# Shaping a nanobody against a FERM domain protein

The target is a FERM domain-containing protein from a bony vertebrate, possibly just one domain of it. Its site spans strands, loops and helices, mixing hydrophobic and charged side chains.

Target sequence: MLSRFMSGSLRNLEREYNCTVRLLDDSEYTCTIQRDAKGQYLFDLICHHLNLLEKDYFGIRYVDPDKQRHWLGFTKCIAKQMKSQPPFTMCLRVKFYPPDPAALKEEITRCL

Starting nanobody: QLQLQESGPGLVKPSETLSLTCTVSGGPVGGPGAVVGWIRQPPGKGLEWIGHIYHSGDTEYNPSLENRVTISVDTSKNQFSLKLSSVTAADTAVYYCARISFSRSNYKPNVVRGQGTLVTVSS

Predicted structure:
């Protein structure tokens, strides 16, 4: 009975990855994500955890295997865009200038 | 009660480095959940964010400026600084330092900003 349950759980764990997100106070939020999870899913988990109301101020940073920094794309699969081995490590960061220069002015105004 | 005050030269020659310091009083410059940084407003234009630095030492810079900007913190003096290299007339602006802290209960931002200092880039 237990071994059959554990076998199903092990199969699901092969499709799940550990994530660690370092928060602004240097504490860590840890969770597991499905292999196909998109960035929005993780961001929503973090926002729920922090009771974060003003979501537009924030993004998630990661570093790829070539040591280049990226903003986590919310509509993209987390594992596919990071191109690194789990467990995934990322950071919650304040986003004063989004990738689109046209939106930069709005981000600055909301900060002030 | 935190207060921030910008200091530095009001006039900088083209091609030189603009250097400003922000002195924090009434509380520590850094700390968990706090971010410090610089914003500028060119004459007749909107605010432009320059960059910021986290308690960890990580930085985020405006991509249009990142090749020329350095932000650093001196905790012993309770100050943080801006260096912007290779300035041109386009860098003439009022420069503001700012400290943003986030509440532990709901991550609501609390912004404290300096009064601003005009820096003119001119021969």
């Amino acid at each position: 009975m237990l071994s059959r349950f554990m076998s199903g759980s092990l199969r699901n764990l092969e499709r799940e990855y550990n994530c660690t997100v370092r928060l602004l106070d240097d504490s860590e939020y840890t969770c597991t994500i499905q292999r196909d999870a998109k960035g929005q899913y993780l961001f929503d988990l973090i926002c729920h955890h922090l009771n974060l109301l003003e979501k537009d101020y924030f993004g998630i940073r990661y570093v790829d295997p070539d040591k280049q920094r990226h903003w986590l794309g919310f509509t993209k699969c987390i594992a596919k865009q990071m191109k690194s081995q789990p467990p995934f490590t990322m950071c919650l960061r304040v986003k004063f200038y989004p990738p689109d220069p046209a939106a930069l002015k709005e981000e600055i105004t909301r900060c002030l | 009660q935190l207060q921030l005050q910008e200091s530095g030269p009001g006039l900088v020659k083209p091609s030189e480095t603009l250097s400003l310091t922000c002195t924090v009083s009434g509380g520590p410059v850094g700390g968990p959940g706090a971010v410090v940084g610089w914003i500028r407003q060119p004459p007749g234009k909107g605010l432009e964010w320059i960059g910021h630095i986290y308690h960890s030492g990580d930085t985020e810079y405006n991509p249009s400026l990142e090749n020329r900007v350095t932000i650093s913190v001196d905790t012993s003096k309770n100050q943080f600084s801006l260096k912007l290299s290779s300035v041109t007339a386009a860098d003439t602006a009022v420069y503001y330092c700012a400290r943003i802290s986030f509440s532990r209960s709901n991550y609501k931002p609390n912004v404290v900003r300096g009064q601003g200092t005009l820096v003119t880039v001119s021969s």

All structures and binding effects here are predictions, not measurements, and may be mistaken. Numbering is sequential along each chain. Mutations are always in the binder, and each variant is built on and compared with the current lead, initially the starting nanobody.

## CDR2 and the neighbouring loops

Problem: His52 touches target Val94 and Phe96, Glu60 pairs with target Arg61 and Arg69, and Ile100 touches target Phe96. What do H52Q, E60R and I100R do together?

Solution: Predicted binding is far weaker, with no reliable pose. Arg60 probably repels the target arginines, though all three mutations may contribute.

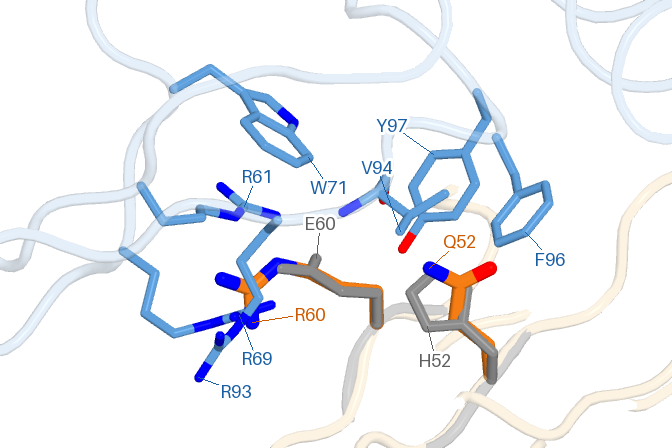
E60R and H52Q on the lead's pose near target Arg61, Arg69 and Phe96, with old side chains gray, new ones orange and target residues blue. Dashes in these pictures mark polar contacts in a single prediction; some don't hold up in repeat predictions, and the text doesn't count them.

Problem: His55 grazes target Asp26, while Asn106 rests on target Asn51 and Leu53. How does H55Y with N106W fare?

Solution: It underperforms in silico. The binder shifts, and Trp106 takes over target Leu24 and Leu50 from binder Tyr107, suggesting competition for one patch.

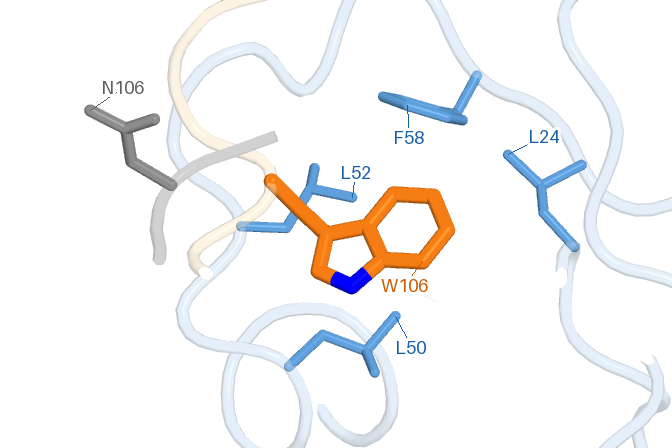
N106W near target Leu24, Leu50, Leu52 and Phe58.

Problem: Gly33 shares a backbone hydrogen bond with target Leu24, and Asp58 forms salt bridges with target Arg22 and Arg93. What follows from G33I and D58N?

Solution: Predicted binding is about the same, so the lead stays. Ile33 packs against target Leu24 and Asp25, perhaps offsetting the lost salt bridges.

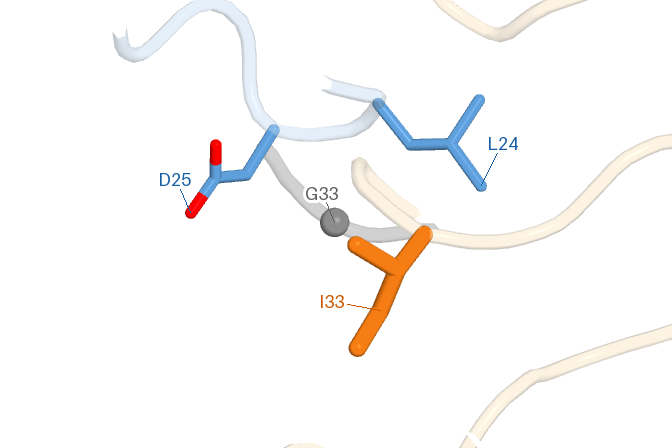
G33I beside target Leu24 and Asp25.

## CDR3 and its surroundings

Problem: Tyr107 lies against target Leu24, Leu50, Leu52 and Phe58, and hydrogen-bonds to the Leu24 backbone. What does Y107V do?

Solution: The variant underperforms heavily in silico and finds no dependable pose. Valine is hydrophobic but probably too short to cover this leucine patch.

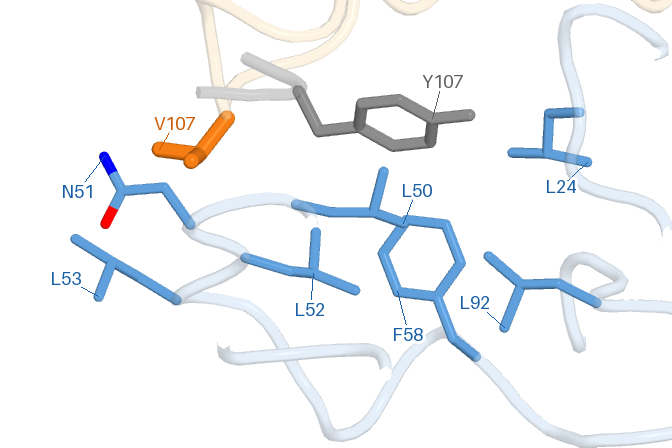
Y107V near target Leu24, Leu50, Leu52 and Phe58.

Problem: Asn106 meets target Asn51 and Leu53, and Tyr107 covers the leucine patch. What about N106R with Y107P?

Solution: Predicted binding is much weaker. In a shifted pose, Arg106 has no lasting partner and Pro107 only brushes the target. Losing the aromatic ring is one likely cause.

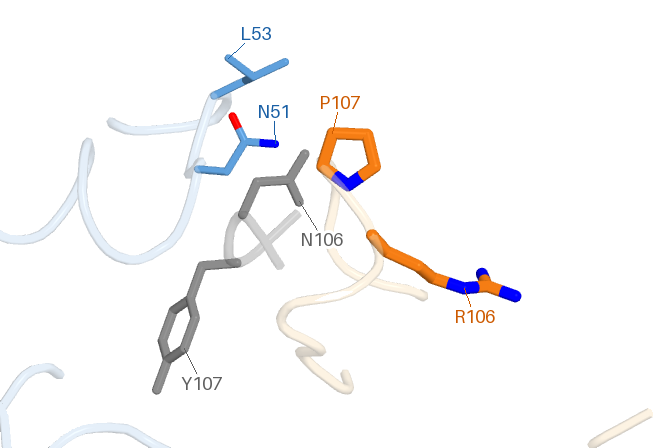
Y107P and N106R near target Asn51 and Leu53.

Problem: The backbones of Thr59 and Ser105 hydrogen-bond to target Arg69 and Asn51 respectively, and Glu60 bridges two target arginines. How do T59A, E60S and S105D fare?

Solution: They greatly underperform in silico, leaving no trustworthy pose. Removing the Glu60 salt bridges is a plausible cause, but is not isolated.

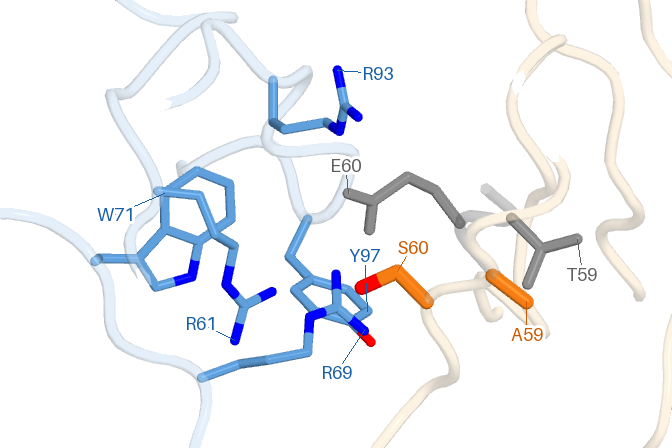
E60S and T59A near target Arg61, Arg69 and Trp71.

Problem: Tyr61 skims target Tyr97, Ser105 bonds to target Asn51, and Tyr107 occupies the leucine patch. What happens with Y61F, S105T and Y107N?

Solution: Predicted binding weakens sharply, and the pose is uncertain. Small, polar Asn107 probably cannot replace the ring, although the other mutations may matter.

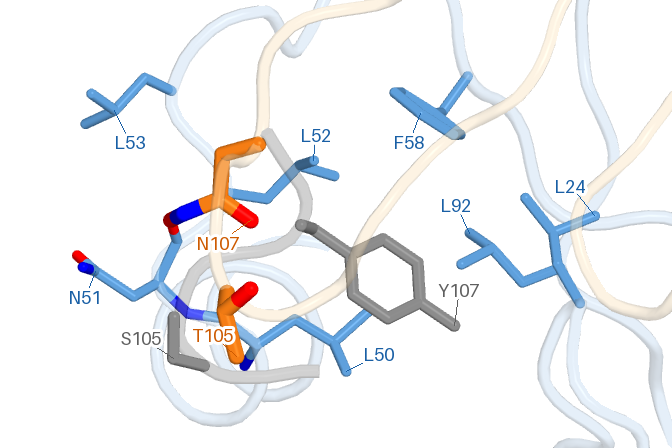
Y107N and S105T near target Leu24, Asn51 and Phe58.

Problem: Ser105 reaches target Asn51 through its backbone. Does S105E alone change anything?

Solution: The variant roughly matches the lead in silico and is not kept. The hydrogen bond survives, presumably because it needs no particular side chain.

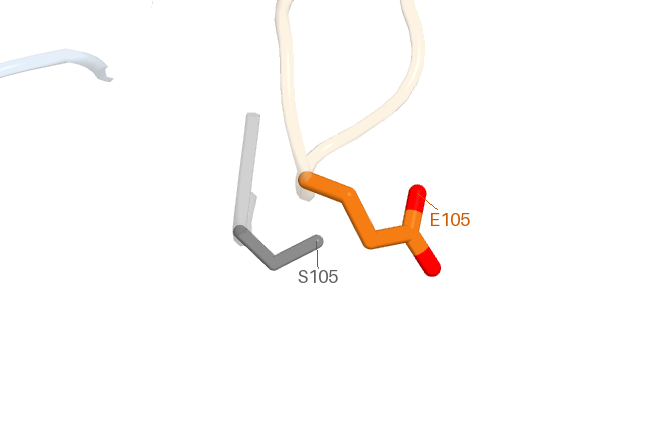
S105E, with no target residue near enough to draw.

Problem: Asn106 sits against target Asn51 and Leu53. What does N106W do by itself?

Solution: Predicted binding is weaker. The pose shifts as Trp106 meets target Leu23, Leu24, Leu50 and Leu92, while binder Tyr107 again loses Leu24 and Leu50. The new ring seems to displace a better-fitting one.

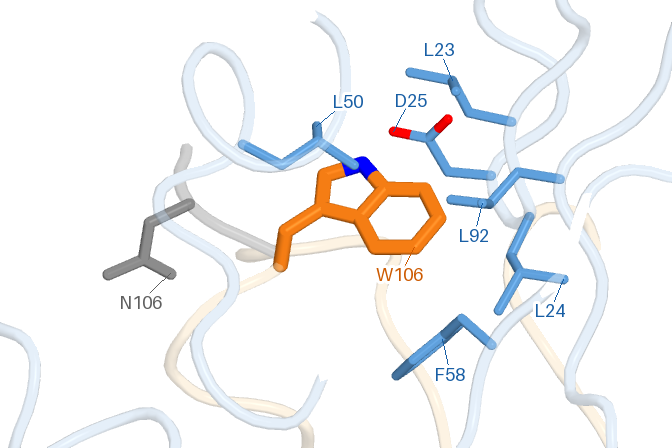
N106W among target Leu23, Leu24, Leu50 and Leu92.

Problem: Pro109 leans on target Tyr57. How does P109L compare?

Solution: It underperforms by a wide margin in silico. Leu109 adds contacts with target Glu54 and Phe58, but the binder moves, losing packing on target Tyr97 and Trp71. Those distant losses may outweigh the local gain.

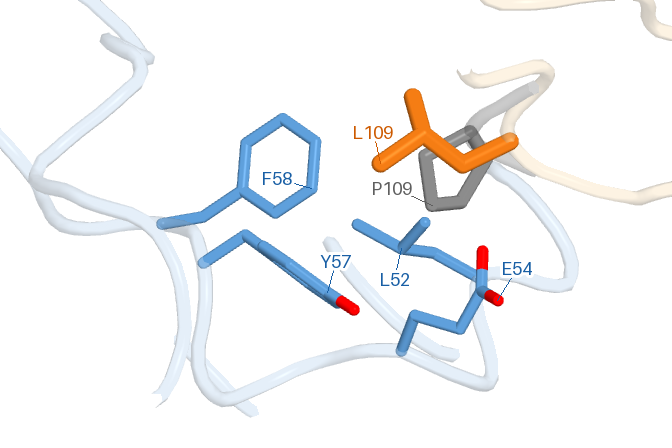
P109L near target Glu54, Tyr57 and Phe58.

Problem: Tyr107 spans the target's leucine patch. What does Y107W bring?

Solution: Predicted binding is weaker, though less so than with valine. Trp107 touches target Leu24, Asp25 and Leu50 but gives up Leu52, Phe58 and the hydrogen bond. Ring shape appears to matter.

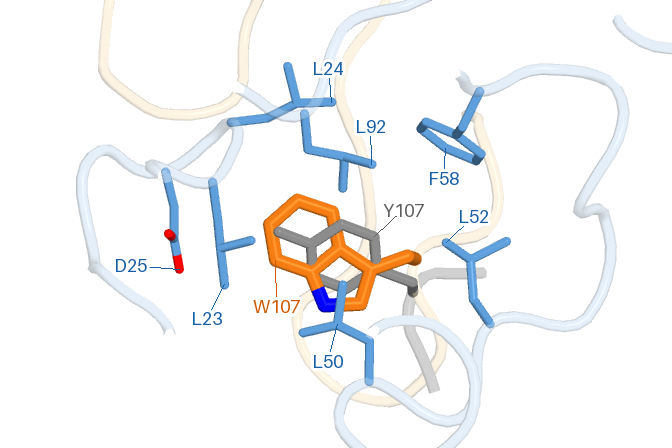
Y107W near target Leu24, Asp25 and Leu50.

## CDR1 and nearby contacts

Problem: Val35 has no consistent target partner. What does V35F do?

Solution: It outperforms in silico and becomes the current lead. Phe35 reaches target Val94 and Phe96, although binder Ile100 leaves Phe96. The ring probably fills space that valine left open.

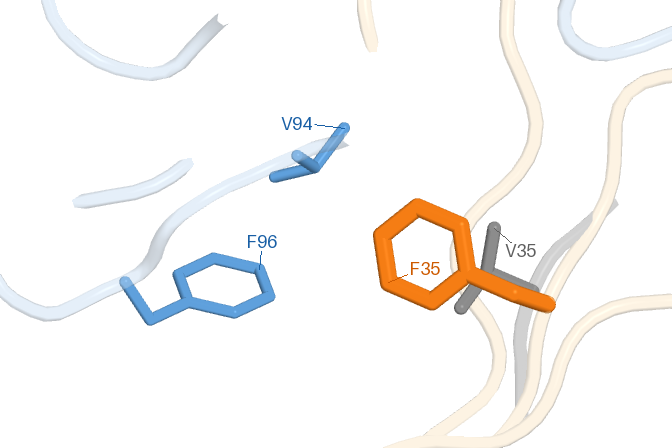
V35F beside target Val94 and Phe96.

Problem: Gly33 and Tyr107 both hydrogen-bond to target Leu24, and Glu60 pairs with target Arg61 and Arg69. What about G33N, E60Q and Y107F?

Solution: Predicted binding is far weaker. The pose shifts and Phe107 keeps the patch, but both hydrogen bonds and the salt bridges disappear. Packing alone seems insufficient, though no single mutation can be blamed.

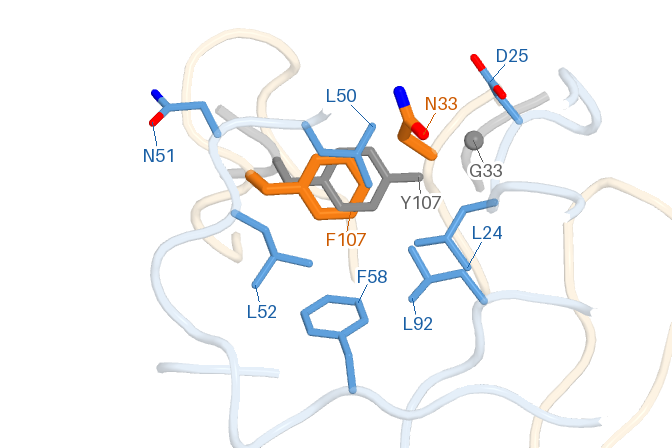
Y107F and G33N near target Leu24, Asp25 and Phe58.

## The base and tip of CDR3

Problem: Ser56 lightly touches target Asp26 and Arg93, while Ala98 makes no regular contact. How do S56T and A98F fare?

Solution: Predicted binding is stronger, and both are carried forward. Thr56 stays peripheral, Phe98 reaches target Leu112, and binder His55 gains a hydrogen bond to target Asp26. Either mutation could be responsible.

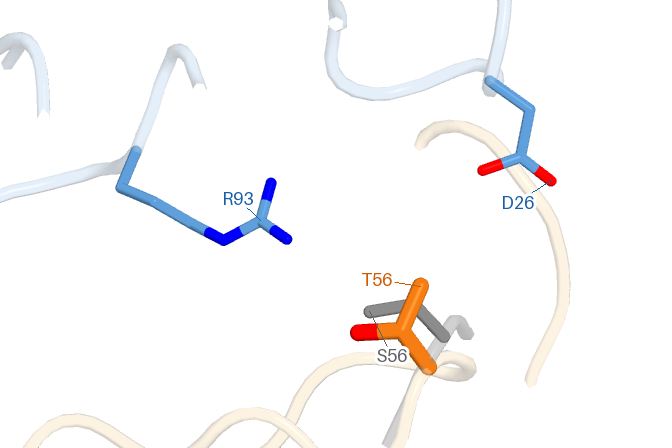
S56T near target Asp26 and Arg93.

Problem: In the current lead, Gly33 bonds to target Leu24, Pro109 touches target Glu107, and Val111 touches target Cys111 and Leu112. What follows from G33L, P109Y and V111E?

Solution: The trio outperforms in silico and becomes the current lead. Leu33 keeps the backbone bond and adds packing. In a shifted pose, Tyr109 meets target Tyr57, Pro98 and Pro99, and Glu111 hydrogen-bonds to target Tyr97. Together these gains apparently outweigh binder Tyr107 losing its hydrogen bond.

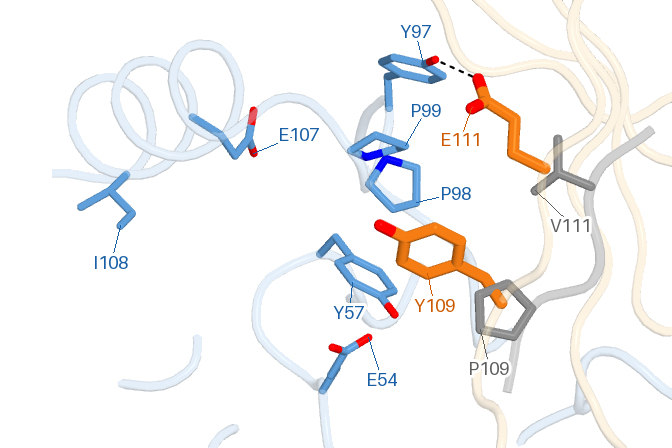
P109Y and V111E near target Tyr57, Tyr97, Pro98 and Pro99.

Problem: Leu33 holds target Leu24 and Asp25, Phe35 touches target Val94 and Pro98, and Asn106 brushes target Leu50 through Leu53. What do L33R, F35I and N106W do?

Solution: Predicted binding is much weaker. Arg33 loses target Leu24, Ile35 loses target Pro98, and Trp106 again displaces binder Tyr107. The costs probably accumulate.

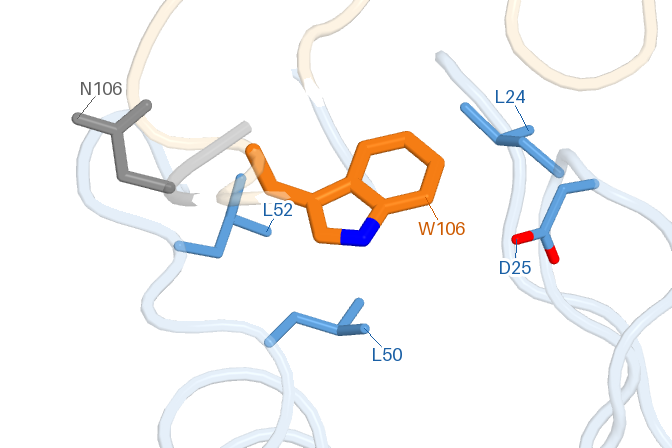
N106W near target Leu24 and Leu50.

Problem: Phe102 contacts target Leu24, Tyr57, Phe58 and Val94, while Tyr107 covers the leucine patch. How does F102E with Y107I compare?

Solution: It underperforms severely in silico, with no credible pose. Removing two rings and placing a charge against hydrophobic surface is the likely reason.

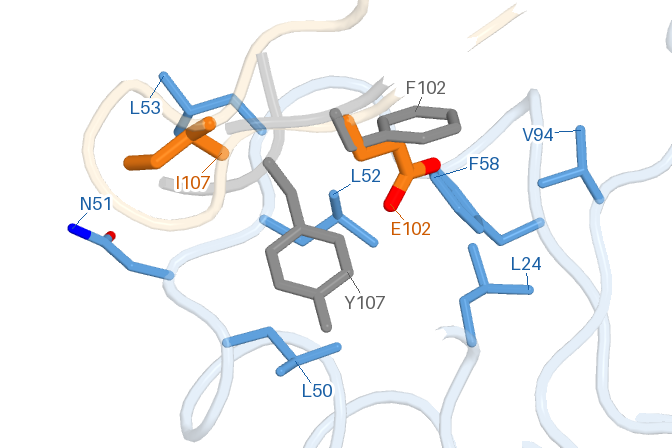
Y107I and F102E near target Leu24, Phe58 and Val94.

## The whole interface

The best design carries G33L, V35F, S56T, A98F, P109Y and V111E. Its predicted binding is far stronger than the starting nanobody's, and its interface is modelled with confidence.

Final sequence: QLQLQESGPGLVKPSETLSLTCTVSGGPVGGPLAFVGWIRQPPGKGLEWIGHIYHTGDTEYNPSLENRVTISVDTSKNQFSLKLSSVTAADTAVYYCFRISFSRSNYKYNEVRGQGTLVTVSS

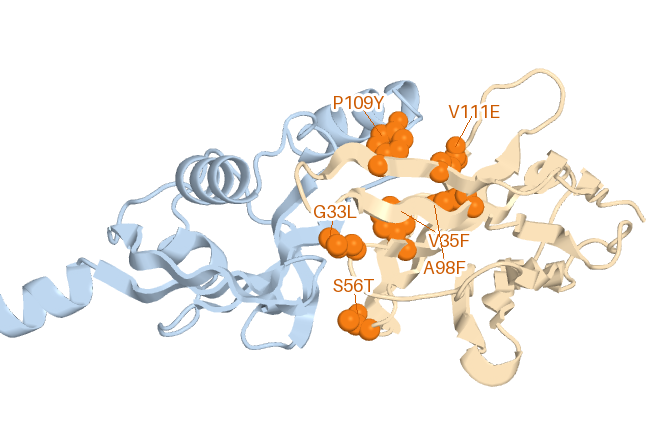
The final complex, with the target pale blue, the binder pale orange and mutated side chains as orange spheres.

The predictions favor aromatic side chains on two target surfaces. Binder Tyr107 and Phe102 cover the region around target Leu24 and Phe58, while binder Phe35, Phe98 and Tyr109 line the stretch from target Val94 to Pro99. Of the added rings, only Phe35 shows its benefit in isolation.

Around these, the favored designs keep acidic Glu60 facing target Arg61 and Arg69, and a backbone hydrogen bond from position 33, where leucine also packs. Binder Glu111 suits target Tyr97, and position 105 accepts serine or glutamate.

The predictions argue against replacing binder Tyr107, crowding it with tryptophan at 106, or putting leucine at 109. On the less direct evidence of combined mutations, they also disfavor removing the negative charge at 60 or introducing one at 102.